The target is an autotransporter domain-containing protein from an uncultured Gammaproteobacteria bacterium, possibly a single domain of it: MQKGKFDLSPYARYDISHIKMKATDTLTNSESSTDEALAIGADFNYISDYKGGELTRFVNLEYKSDIRRDGTDYISKNAEQEVTMKLGMDYQVKDTSISVNYERVQATNNKAHSNGIEGSLRWKF

The starting binder is a nanobody, numbered sequentially rather than by an antibody scheme: EVQLVESGGGVVQPGGSLRLSCVASRIHFSLNIMAWYRQTPGNQRDWLATILRSGGTNYADSVKGRFTVSRDNAKNTVYLQMNSLRPEDTALYYCRDKFHSYWGQGTLVTVSS

This is the structural model for those sequences.
Amino acid sequence: MQKGKFDLSPYARYDISHIKMKATDTLTNSESSTDEALAIGADFNYISDYKGGELTRFVNLEYKSDIRRDGTDYISKNAEQEVTMKLGMDYQVKDTSISVNYERVQATNNKAHSNGIEGSLRWKF
Amino acid sequence: EVQLVESGGGVVQPGGSLRLSCVASRIHFSLNIMAWYRQTPGNQRDWLATILRSGGTNYADSVKGRFTVSRDNAKNTVYLQMNSLRPEDTALYYCRDKFHSYWGQGTLVTVSS
């Protein structure tokens, strides 16, 4: 029986995003903003051997809340909050790899959301 | 956007050792499931080893017992210790974050007498 092929990794993350808008014909001055957010989440990862290759499966759940948004006078109760779910797989055997993942980001304080699907295939000719 | 940066490659004699490192270019990006690959000219990338965030590992048969993958999560760095190197290990070595699907640009290892 294989051991150590599975983990559950809780985490916390602090995000800082700094955006600088340069002066243009429609803007008379450069503008900048700084956004800060705190995220908590967990990764569930499982790797296994399958038909001579490595199969990786993963799930992520993350909650992210804005702490600070430049350019707003809103109190903290108006901060935006998001839940992210990501799941996917990766299979690697000798000359070939295939991966597919799906991500959904859902705002908890409104109906805004995004979905994304990403895949790749590597192959030797 | 995140860039992975490999380092530690170089020229070494057969039987020698090297330790490769892989870091993210952003200090706020946390490496997840990490893997090492290598590529020789005219060939595709071969998988070598995988390490979970918690430290669980898996190795290709071709390197088992000679290569060791490890990580230091406080430094957000993944390592590949390569021992008993052979000329066949000459390749461009890549790290990859399998969770985020990011690749590095590679570091060259040359094993020759």
């Amino acid at each position: 029986m294989q051991k150590g092929k599975f983990d559950l990794s809780p985490y916390a993350r602090y995000d800082i995003s700094h955006i600088k808008m340069k002066a243009t014909d429609t803007l008379t001055n450069s503008e900048s903003s700084t956004d800060e957010a705190l995220a908590i989440g967990a990764d569930f990862n499982y790797i296994s051997d399958y038909k001579g290759g490595e199969l990786t499966r993963f799930v992520n759940l993350e909650y992210k809340s804005d702490i600070r948004r430049d350019g707003t006078d809103y109190i903290s109760k108006n901060a935006e909050q998001e839940v992210t779910m990501k799941l996917g797989m990766d299979y690697q055997v000798k000359d070939t790899s295939i991966s597919v993942n799906y991500e959904r980001v859902q705002a908890t304080n409104n109906k805004a959301h995004s979905n994304g699907i990403e895949g790749s295939l590597r192959w030797k000719f | 956007e995140v860039q992975l940066v490999e380092s530690g490659g170089g020229v070494v004699q057969p039987g020698g050792s090297l330790r490769l490192s892989c870091v993210a270019s952003r200090i706020h990006f946390s490496l997840n499931i990490m893997a090492w690959y290598r590529q020789t000219p005219g060939n595709q990338r071969d998988w070598l080893a995988t390490i979970l965030r918690s430290g669980g590992t898996n190795y290709a048969d071709s390197v088992k017992g000679r290569f060791t993958v490890s990580r230091d999560n406080a430094k957000n760095t993944v390592y590949l210790q390569m021992n008993s190197l052979r000329p066949e290990d000459t390749a461009l070595y890549y790290c990859r974050d399998k969770f985020h699907s990011y690749w590095g640009q590679g570091t060259l290892v040359t094993v020759s007498s």

The site lies mostly on the target's strands, where acidic Asp7, Asp43, Asp49, Glu54 and Asp90 mix with nonpolar Ile47 and Phe58 and basic Lys5 and Lys86. All three binder CDR loops and part of the framework meet it. All structures and outcomes here are computed, not measured, and may be mistaken. Each design is made from the best so far, called the parent. Edited residues are the binder's, and the partners they touch are the target's.

Design 1 changes asparagine 58 to tryptophan in CDR2, where the asparagine hydrogen bonds to target Asp49 and Glu54. The variant is predicted to bind worse than the parent. No reliable pose emerges, but a bulky indole probably cannot serve both carboxylates as the small amide does.

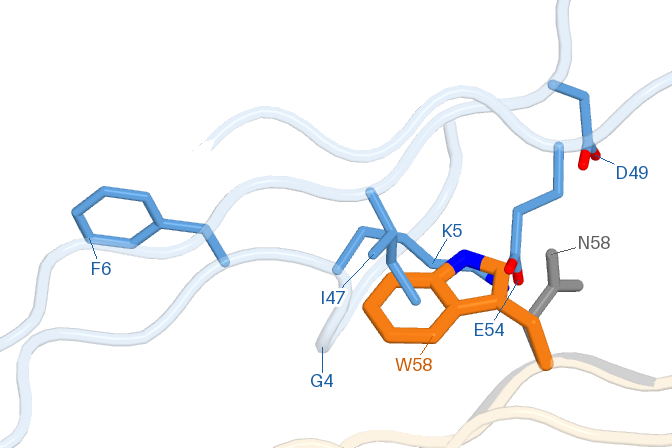
Asparagine 58 to tryptophan, laid onto the parent's pose near target Asp49 and Glu54, with the old side chain gray, the new one orange and target residues blue. Only one of the repeated predictions is pictured each time, with dashes for its possible hydrogen bonds; the text follows the consensus of the predictions, so the two can differ.

Design 2 changes threonine 50 to leucine in CDR2. The threonine rests against target Glu54 and hydrogen bonds to it. A loss in affinity is expected, and the binder's placement is uncertain. Leucine would put a larger, nonpolar group beside a charge that previously had a hydroxyl partner.

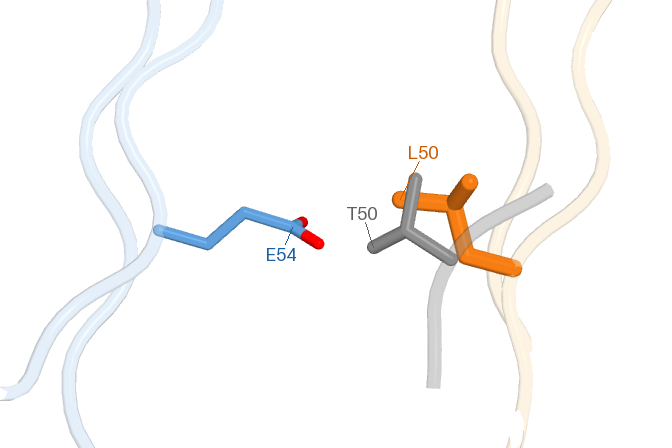
Threonine 50 to leucine, beside target Glu54.

Design 3 changes isoleucine 33 to leucine in CDR1, with leucine 52 to threonine and serine 54 to glycine in CDR2. Ile33 touches target Asn45, Thr56 and Phe58; Leu52 lies over Lys5, Phe6, Asp7 and Ile47; Ser54 hydrogen bonds to Asp7. The modelled interface is better, and this design becomes the parent. In a shifted pose, Thr52 hydrogen bonds to target Asp7, the Gly54 backbone bonds to Ser9, and Leu33 stays against Thr56. A hydroxyl plausibly suits Asp7 better than leucine does, though no single edit can take the credit.

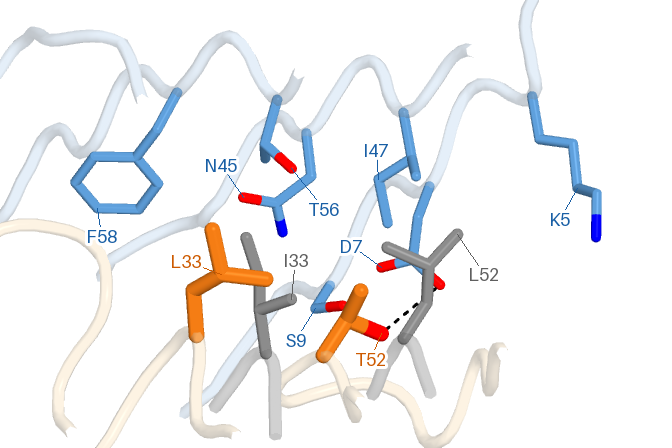
Leucine 52 to threonine and isoleucine 33 to leucine, with target Asp7, Asn45 and Thr56.

Design 4 changes arginine 53 to glutamine in CDR2, with lysine 98 to asparagine and phenylalanine 99 to tyrosine in CDR3. Arg53 forms a salt bridge with target Asp43, Lys98 bridges Glu54 and Asp90, and Phe99 contacts Phe58, Lys86 and Asn101. The edits make for a far worse predicted binder, with no dependable pose. Removing two positive charges that face acidic residues is a likely cause.

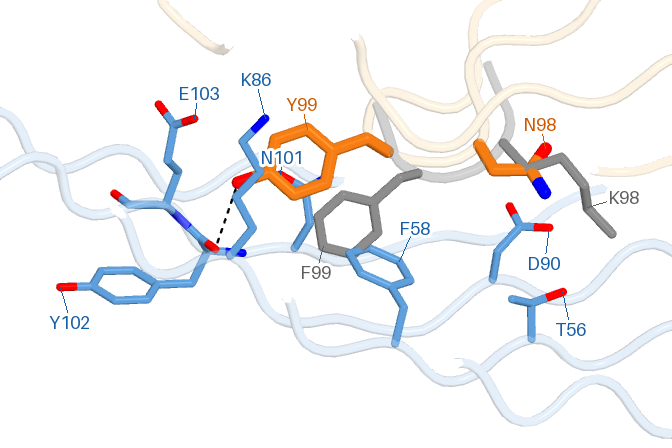
Phenylalanine 99 to tyrosine and lysine 98 to asparagine, with target Phe58, Lys86 and Asp90.

Design 5 changes glycine 54 to leucine, where the backbone hydrogen bonds to target Ser9. Binding is computed to be much looser, and the complex cannot be placed with confidence. The loop may lack room for leucine, or may need a backbone shape that a small residue adopts more easily.

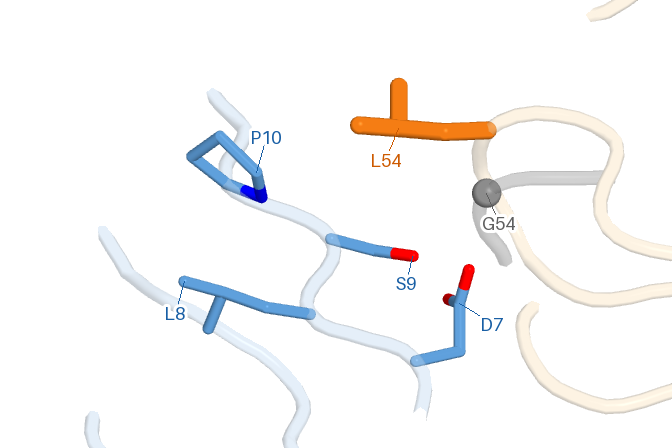
Glycine 54 to leucine, along target Asp7 to Pro10.

Design 6 changes leucine 33 to glutamine, at a contact with target Thr56. The edit greatly weakens predicted binding and leaves the pose unresolved. Because the two side chains are similar in size, the cost probably comes from putting a polar amide into a packing position.

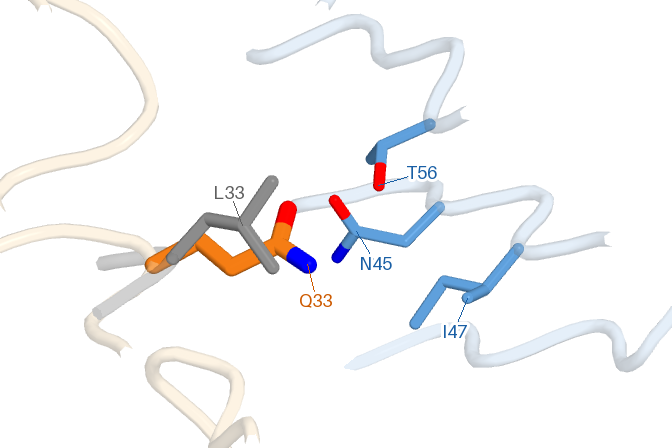
Leucine 33 to glutamine, with target Asn45, Ile47 and Thr56.

Design 7 changes leucine 33 to aspartate, arginine 53 to tryptophan and, in CDR3, tyrosine 102 to methionine. Leu33 meets target Thr56, Arg53 lies on Ser9 and Tyr11 while pairing with Asp43, and Tyr102 only grazes Glu118. The variant is predicted to bind far worse. Without a trustworthy pose, a buried charge at 33 and the lost salt bridge at 53 are both candidate explanations.

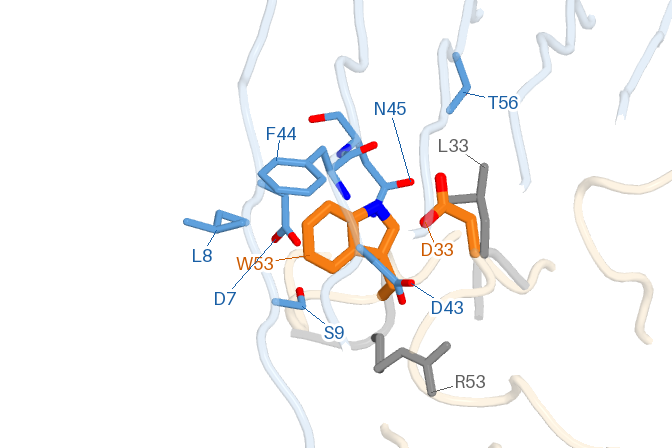
Arginine 53 to tryptophan and leucine 33 to aspartate, laid onto the parent's pose near target Ser9, Asp43 and Thr56.

Design 8 changes glycine 56 to threonine in CDR2, where the glycine scarcely reaches target Asp7. The model shows a gain in affinity, and the edit is carried forward. The new threonine lies against target Lys5 and Asp7 and hydrogen bonds to Asp7, apparently filling unused space with a suitable donor. Elsewhere, binder His28 gains contact with target Ile16, and binder Trp47 with target Gln92.

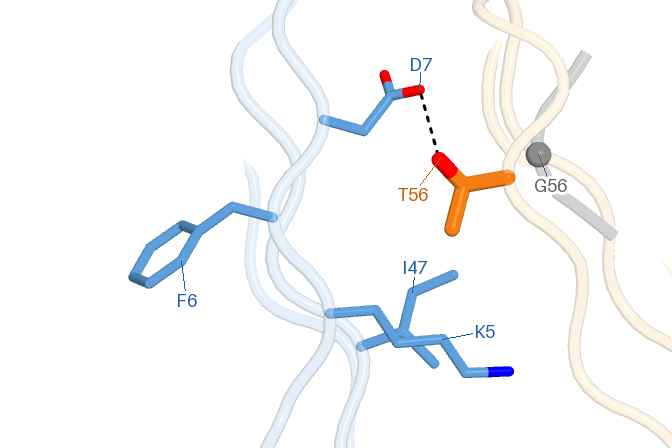
Glycine 56 to threonine, with target Lys5 and Asp7.

Design 9 changes leucine 33 to aspartate, glycine 54 to arginine and phenylalanine 99 to arginine. Leu33 and Phe99 both touch target Phe58, and Gly54 bonds to Ser9. The predicted interface is far worse than the parent's, with no settled pose. Charges probably suit the aromatic patch poorly, and arginine may crowd position 54.

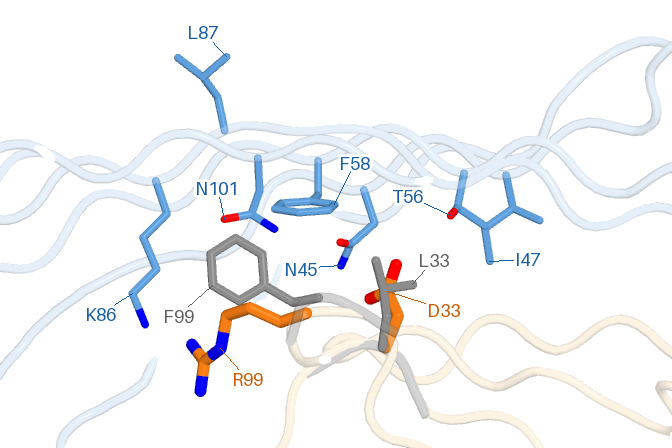
Phenylalanine 99 to arginine and leucine 33 to aspartate, laid onto the parent's pose near target Thr56, Phe58 and Lys86.

Design 10 changes arginine 53 to tyrosine and asparagine 58 to lysine. Arg53 pairs with target Asp43, while Asn58 touches Ile47 and bonds to Asp49 and Glu54. Together they make for a much poorer binder in the model. Lys58 forms a salt bridge with target Asp49 but no bond to Glu54, and Tyr53 keeps only the Tyr11 contact. The new charge pair seemingly cannot repay those losses.

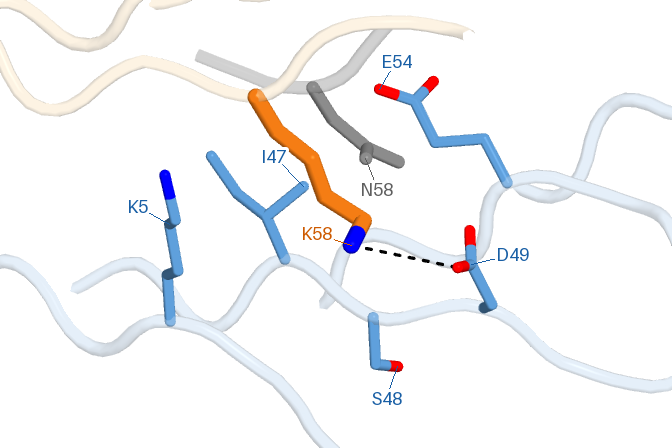
Asparagine 58 to lysine, with target Ile47, Asp49 and Glu54.

Design 11 changes threonine 52 to isoleucine. The threonine hydrogen bonds to target Asp7 and sits against Asp7, Asn45 and Ile47. Binding is expected to be far looser. Isoleucine keeps the same neighbours but loses the hydrogen bond. Both side chains are beta-branched, so the comparison points to the hydroxyl as the valuable feature in this pose.

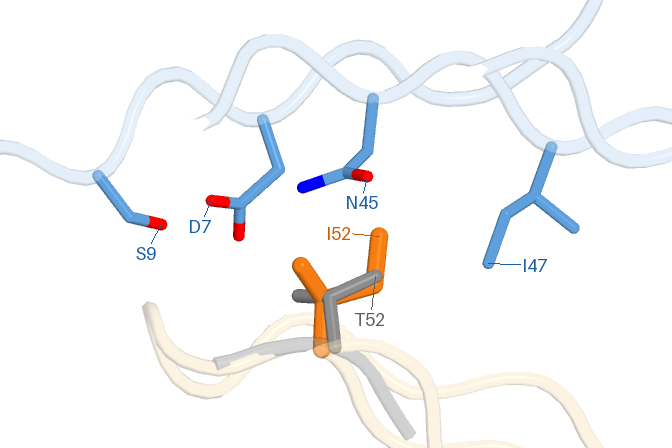
Threonine 52 to isoleucine, with target Asp7, Asn45 and Ile47.

Design 12 changes serine 30 to threonine in CDR1, glycine 54 to serine and lysine 98 to isoleucine. Ser30 touches target Arg13, Gly54 bonds to Ser9, and Lys98 bridges Glu54 and Asp90. The edits sharply loosen predicted binding. Ser54 adds hydrogen bonds to target Asp7 and Ser9, but Thr30 hardly reaches Arg13, Ile98 merely rests on Asp90, and binder His28 loses its contacts. The missing lysine charge is the likeliest cost, although it is not isolated.

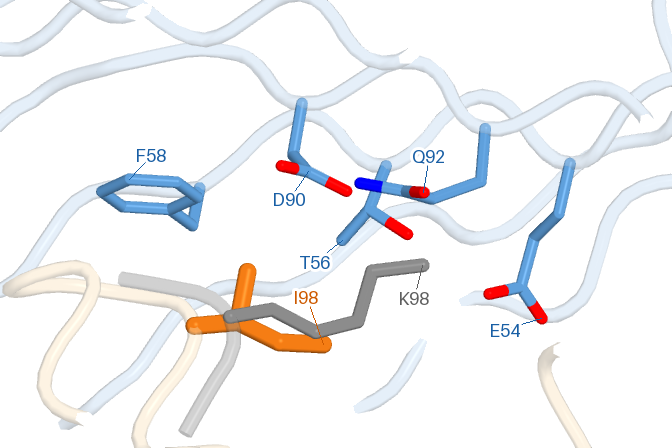
Lysine 98 to isoleucine, with target Glu54 and Asp90.

Design 13 changes threonine 52 to phenylalanine, glycine 54 to serine and threonine 56 to arginine. Both threonines hydrogen bond to target Asp7, and the glycine to Ser9. The variant is predicted to bind about as well as the parent, which is retained. The pose shifts: Phe52 lies on target Asn45, Ile47 and Thr56, Ser54 bonds to Asp7, and Arg56 pairs with Glu54 despite approaching the positive Lys5. These contacts may offset the loss of both threonine hydroxyls.

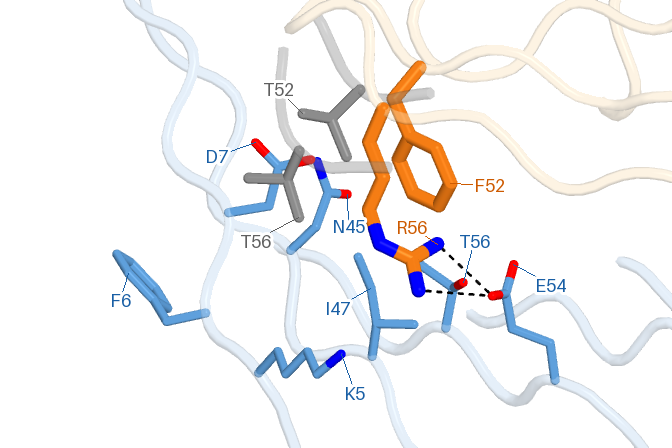
Threonine 52 to phenylalanine and threonine 56 to arginine, with target Lys5, Asp7, Ile47 and Glu54.

Design 14 changes asparagine 32 to histidine in CDR1 and histidine 100 to tyrosine in CDR3. Asn32 only brushes target Asp43, Asn45 and Phe58, as His100 does Lys86. Computed affinity rises, and this design becomes the parent. His32 lies against target Tyr11 and hydrogen bonds to Asp43, while Tyr100 settles on Lys86. Both larger side chains appear to turn marginal contacts into firm ones, and either or both may account for the gain.

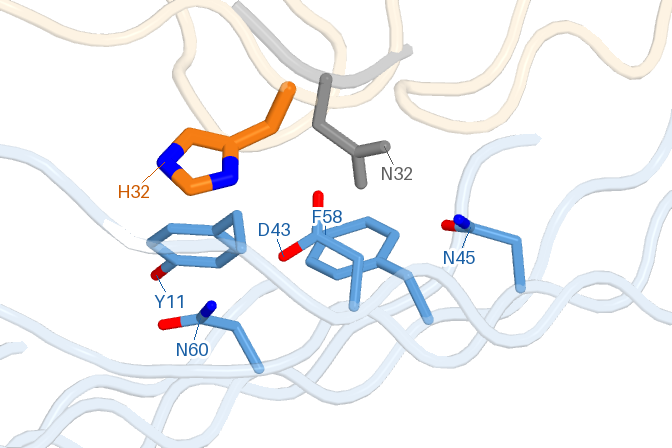
Asparagine 32 to histidine, with target Tyr11 and Asp43.

Design 15 changes threonine 50 to arginine and threonine 56 to asparagine. The threonines hydrogen bond to target Glu54 and Asp7, respectively. The modelled interface is far worse. Arg50 makes a salt bridge with target Glu54, but Asn56 leaves Asp7 for Ile47, and binder Leu33, Tyr37 and Trp47 each lose packing. The long arginine may disturb its neighbours despite having a complementary charge.

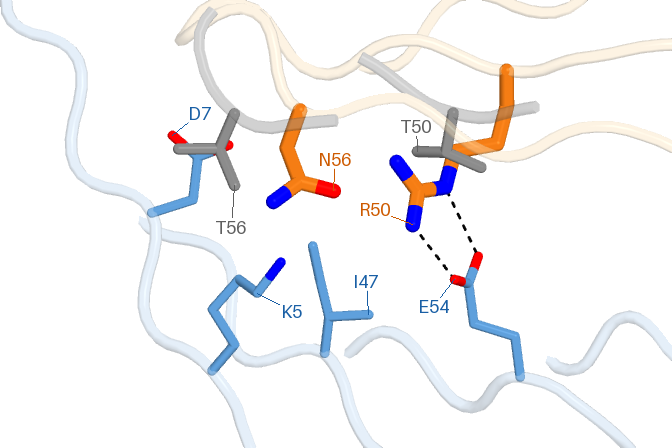
Threonine 56 to asparagine and threonine 50 to arginine, with target Asp7, Ile47 and Glu54.

Design 16 changes threonine 52 to isoleucine and tyrosine 100 to asparagine. Thr52 bonds to target Asp7, and Tyr100 lies on Lys86. The pair makes for a far weaker predicted binder. Asn100 hydrogen bonds to target Lys86, while Ile52 again lacks the Asp7 bond. Given design 11, the isoleucine could explain the loss by itself.

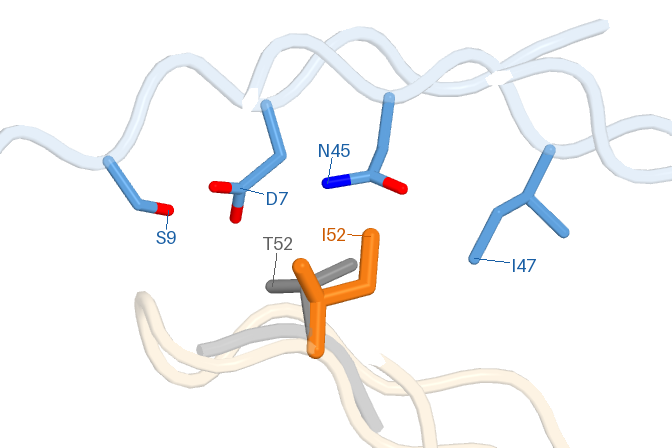
Threonine 52 to isoleucine, with target Asp7, Ser9, Asn45 and Ile47.

Design 17 changes histidine 28 to isoleucine in CDR1, glycine 54 to isoleucine and phenylalanine 99 to valine. His28 touches target Asp15 and bonds to the Ile16 backbone, Gly54 bonds to Ser9, and Phe99 spans Asp43, Phe58, Asn60 and Lys86. Binding is computed to be much looser. Ile28 has no stable partner and Val99 packs only against target Phe58, with a backbone bond to Asn101, although Ile54 keeps the Ser9 bond. Reduced contact at 28 and 99 probably contributes, and bulk at 54 may too.

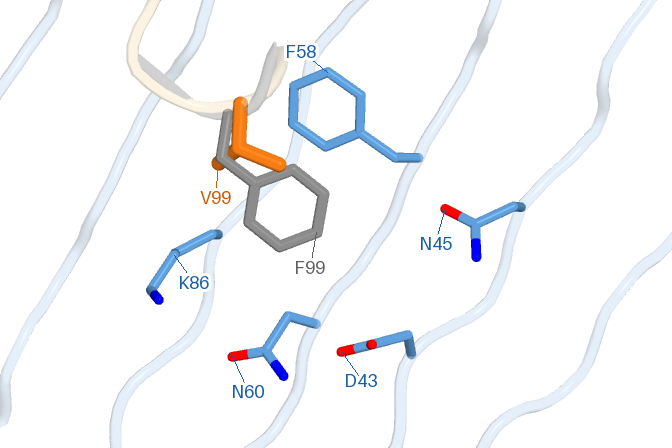
Phenylalanine 99 to valine, with target Asp43, Phe58, Asn60 and Lys86.

Design 18 changes arginine 53 to isoleucine and glycine 54 to leucine. Both old residues contact target Ser9, and Arg53 also meets Tyr11 and Asp43. The edits greatly weaken predicted binding, and no credible pose results. Leucine at 54 is already costly alone, and losing the Asp43 salt bridge plausibly adds to that.

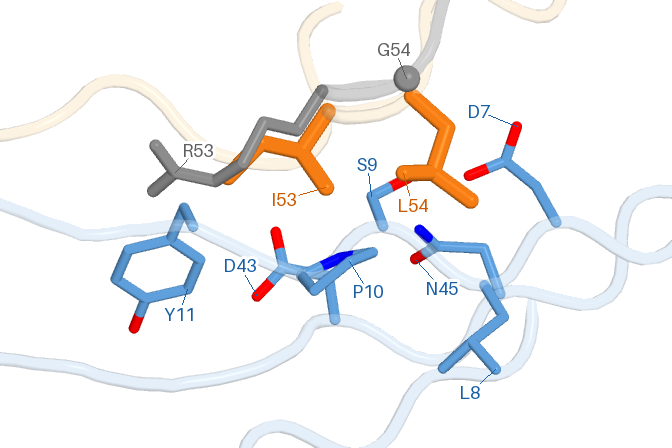
Arginine 53 to isoleucine and glycine 54 to leucine, laid onto the parent's pose near target Ser9, Tyr11 and Asp43.

Design 19 changes threonine 57 to glycine in CDR2 and phenylalanine 99 to tryptophan. The Thr57 backbone bonds to target Lys5, and Phe99 sits among Asp43, Phe58, Asn60 and Lys86. The variant is predicted to bind far worse. Trp99 hydrogen bonds to target Asn45 but leaves Lys86, Gly57 makes no lasting contact, and binder His32 loses Tyr11 and its bond to Asp43 as the pose shifts. The larger ring, a more flexible CDR2, or both may be responsible.

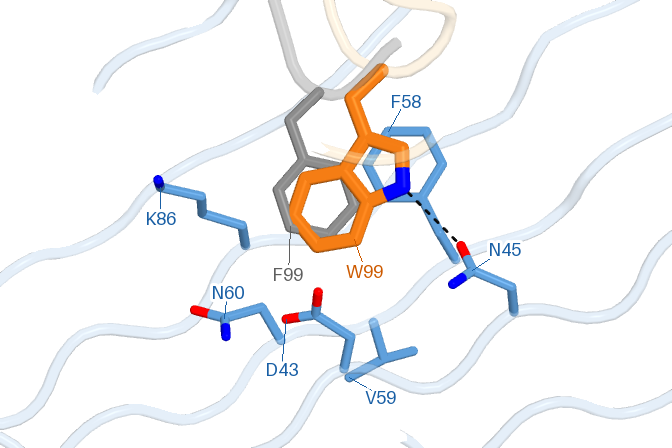
Phenylalanine 99 to tryptophan, with target Asn45, Phe58, Asn60 and Lys86.

The best overall is design 14, predicted to bind far better than the start. It carries the new binder residues His32, Leu33, Thr52, Gly54, Thr56 and Tyr100, and its interface is modelled with confidence.

Its sequence is: EVQLVESGGGVVQPGGSLRLSCVASRIHFSLHLMAWYRQTPGNQRDWLATITRGGTTNYADSVKGRFTVSRDNAKNTVYLQMNSLRPEDTALYYCRDKFYSYWGQGTLVTVSS

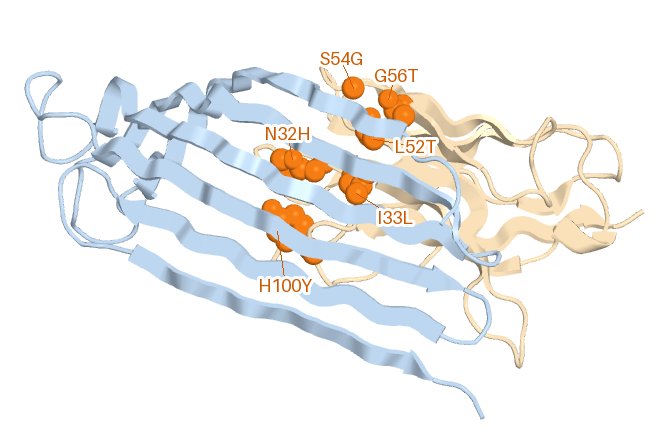
The final complex, with the target pale blue, the binder pale orange and side chains that differ from the start as orange spheres.

Against this target, the predictions favor compact hydrogen bond donors in CDR2: binder Thr52 and Thr56 for target Asp7, Thr50 for Glu54, and Asn58 for Asp49 and Glu54. They also favor keeping binder Arg53 opposite target Asp43 and Lys98 between Glu54 and Asp90, although these positions change only alongside others. Around target Thr56 and Phe58, they favor an aliphatic residue at binder position 33 and, again on grouped evidence, phenylalanine at 99. Binder His32 and Tyr100 together extend the interface over target Tyr11, Asp43 and Lys86, and position 54 does best when small.

The predictions disfavor bulk at binder positions 50, 54 and 58, polar or charged residues at 33, and giving up the bonds to target Asp7 without replacement. A new salt bridge to this acidic surface is not expected to be enough when existing hydrogen bonds and packing are lost with it.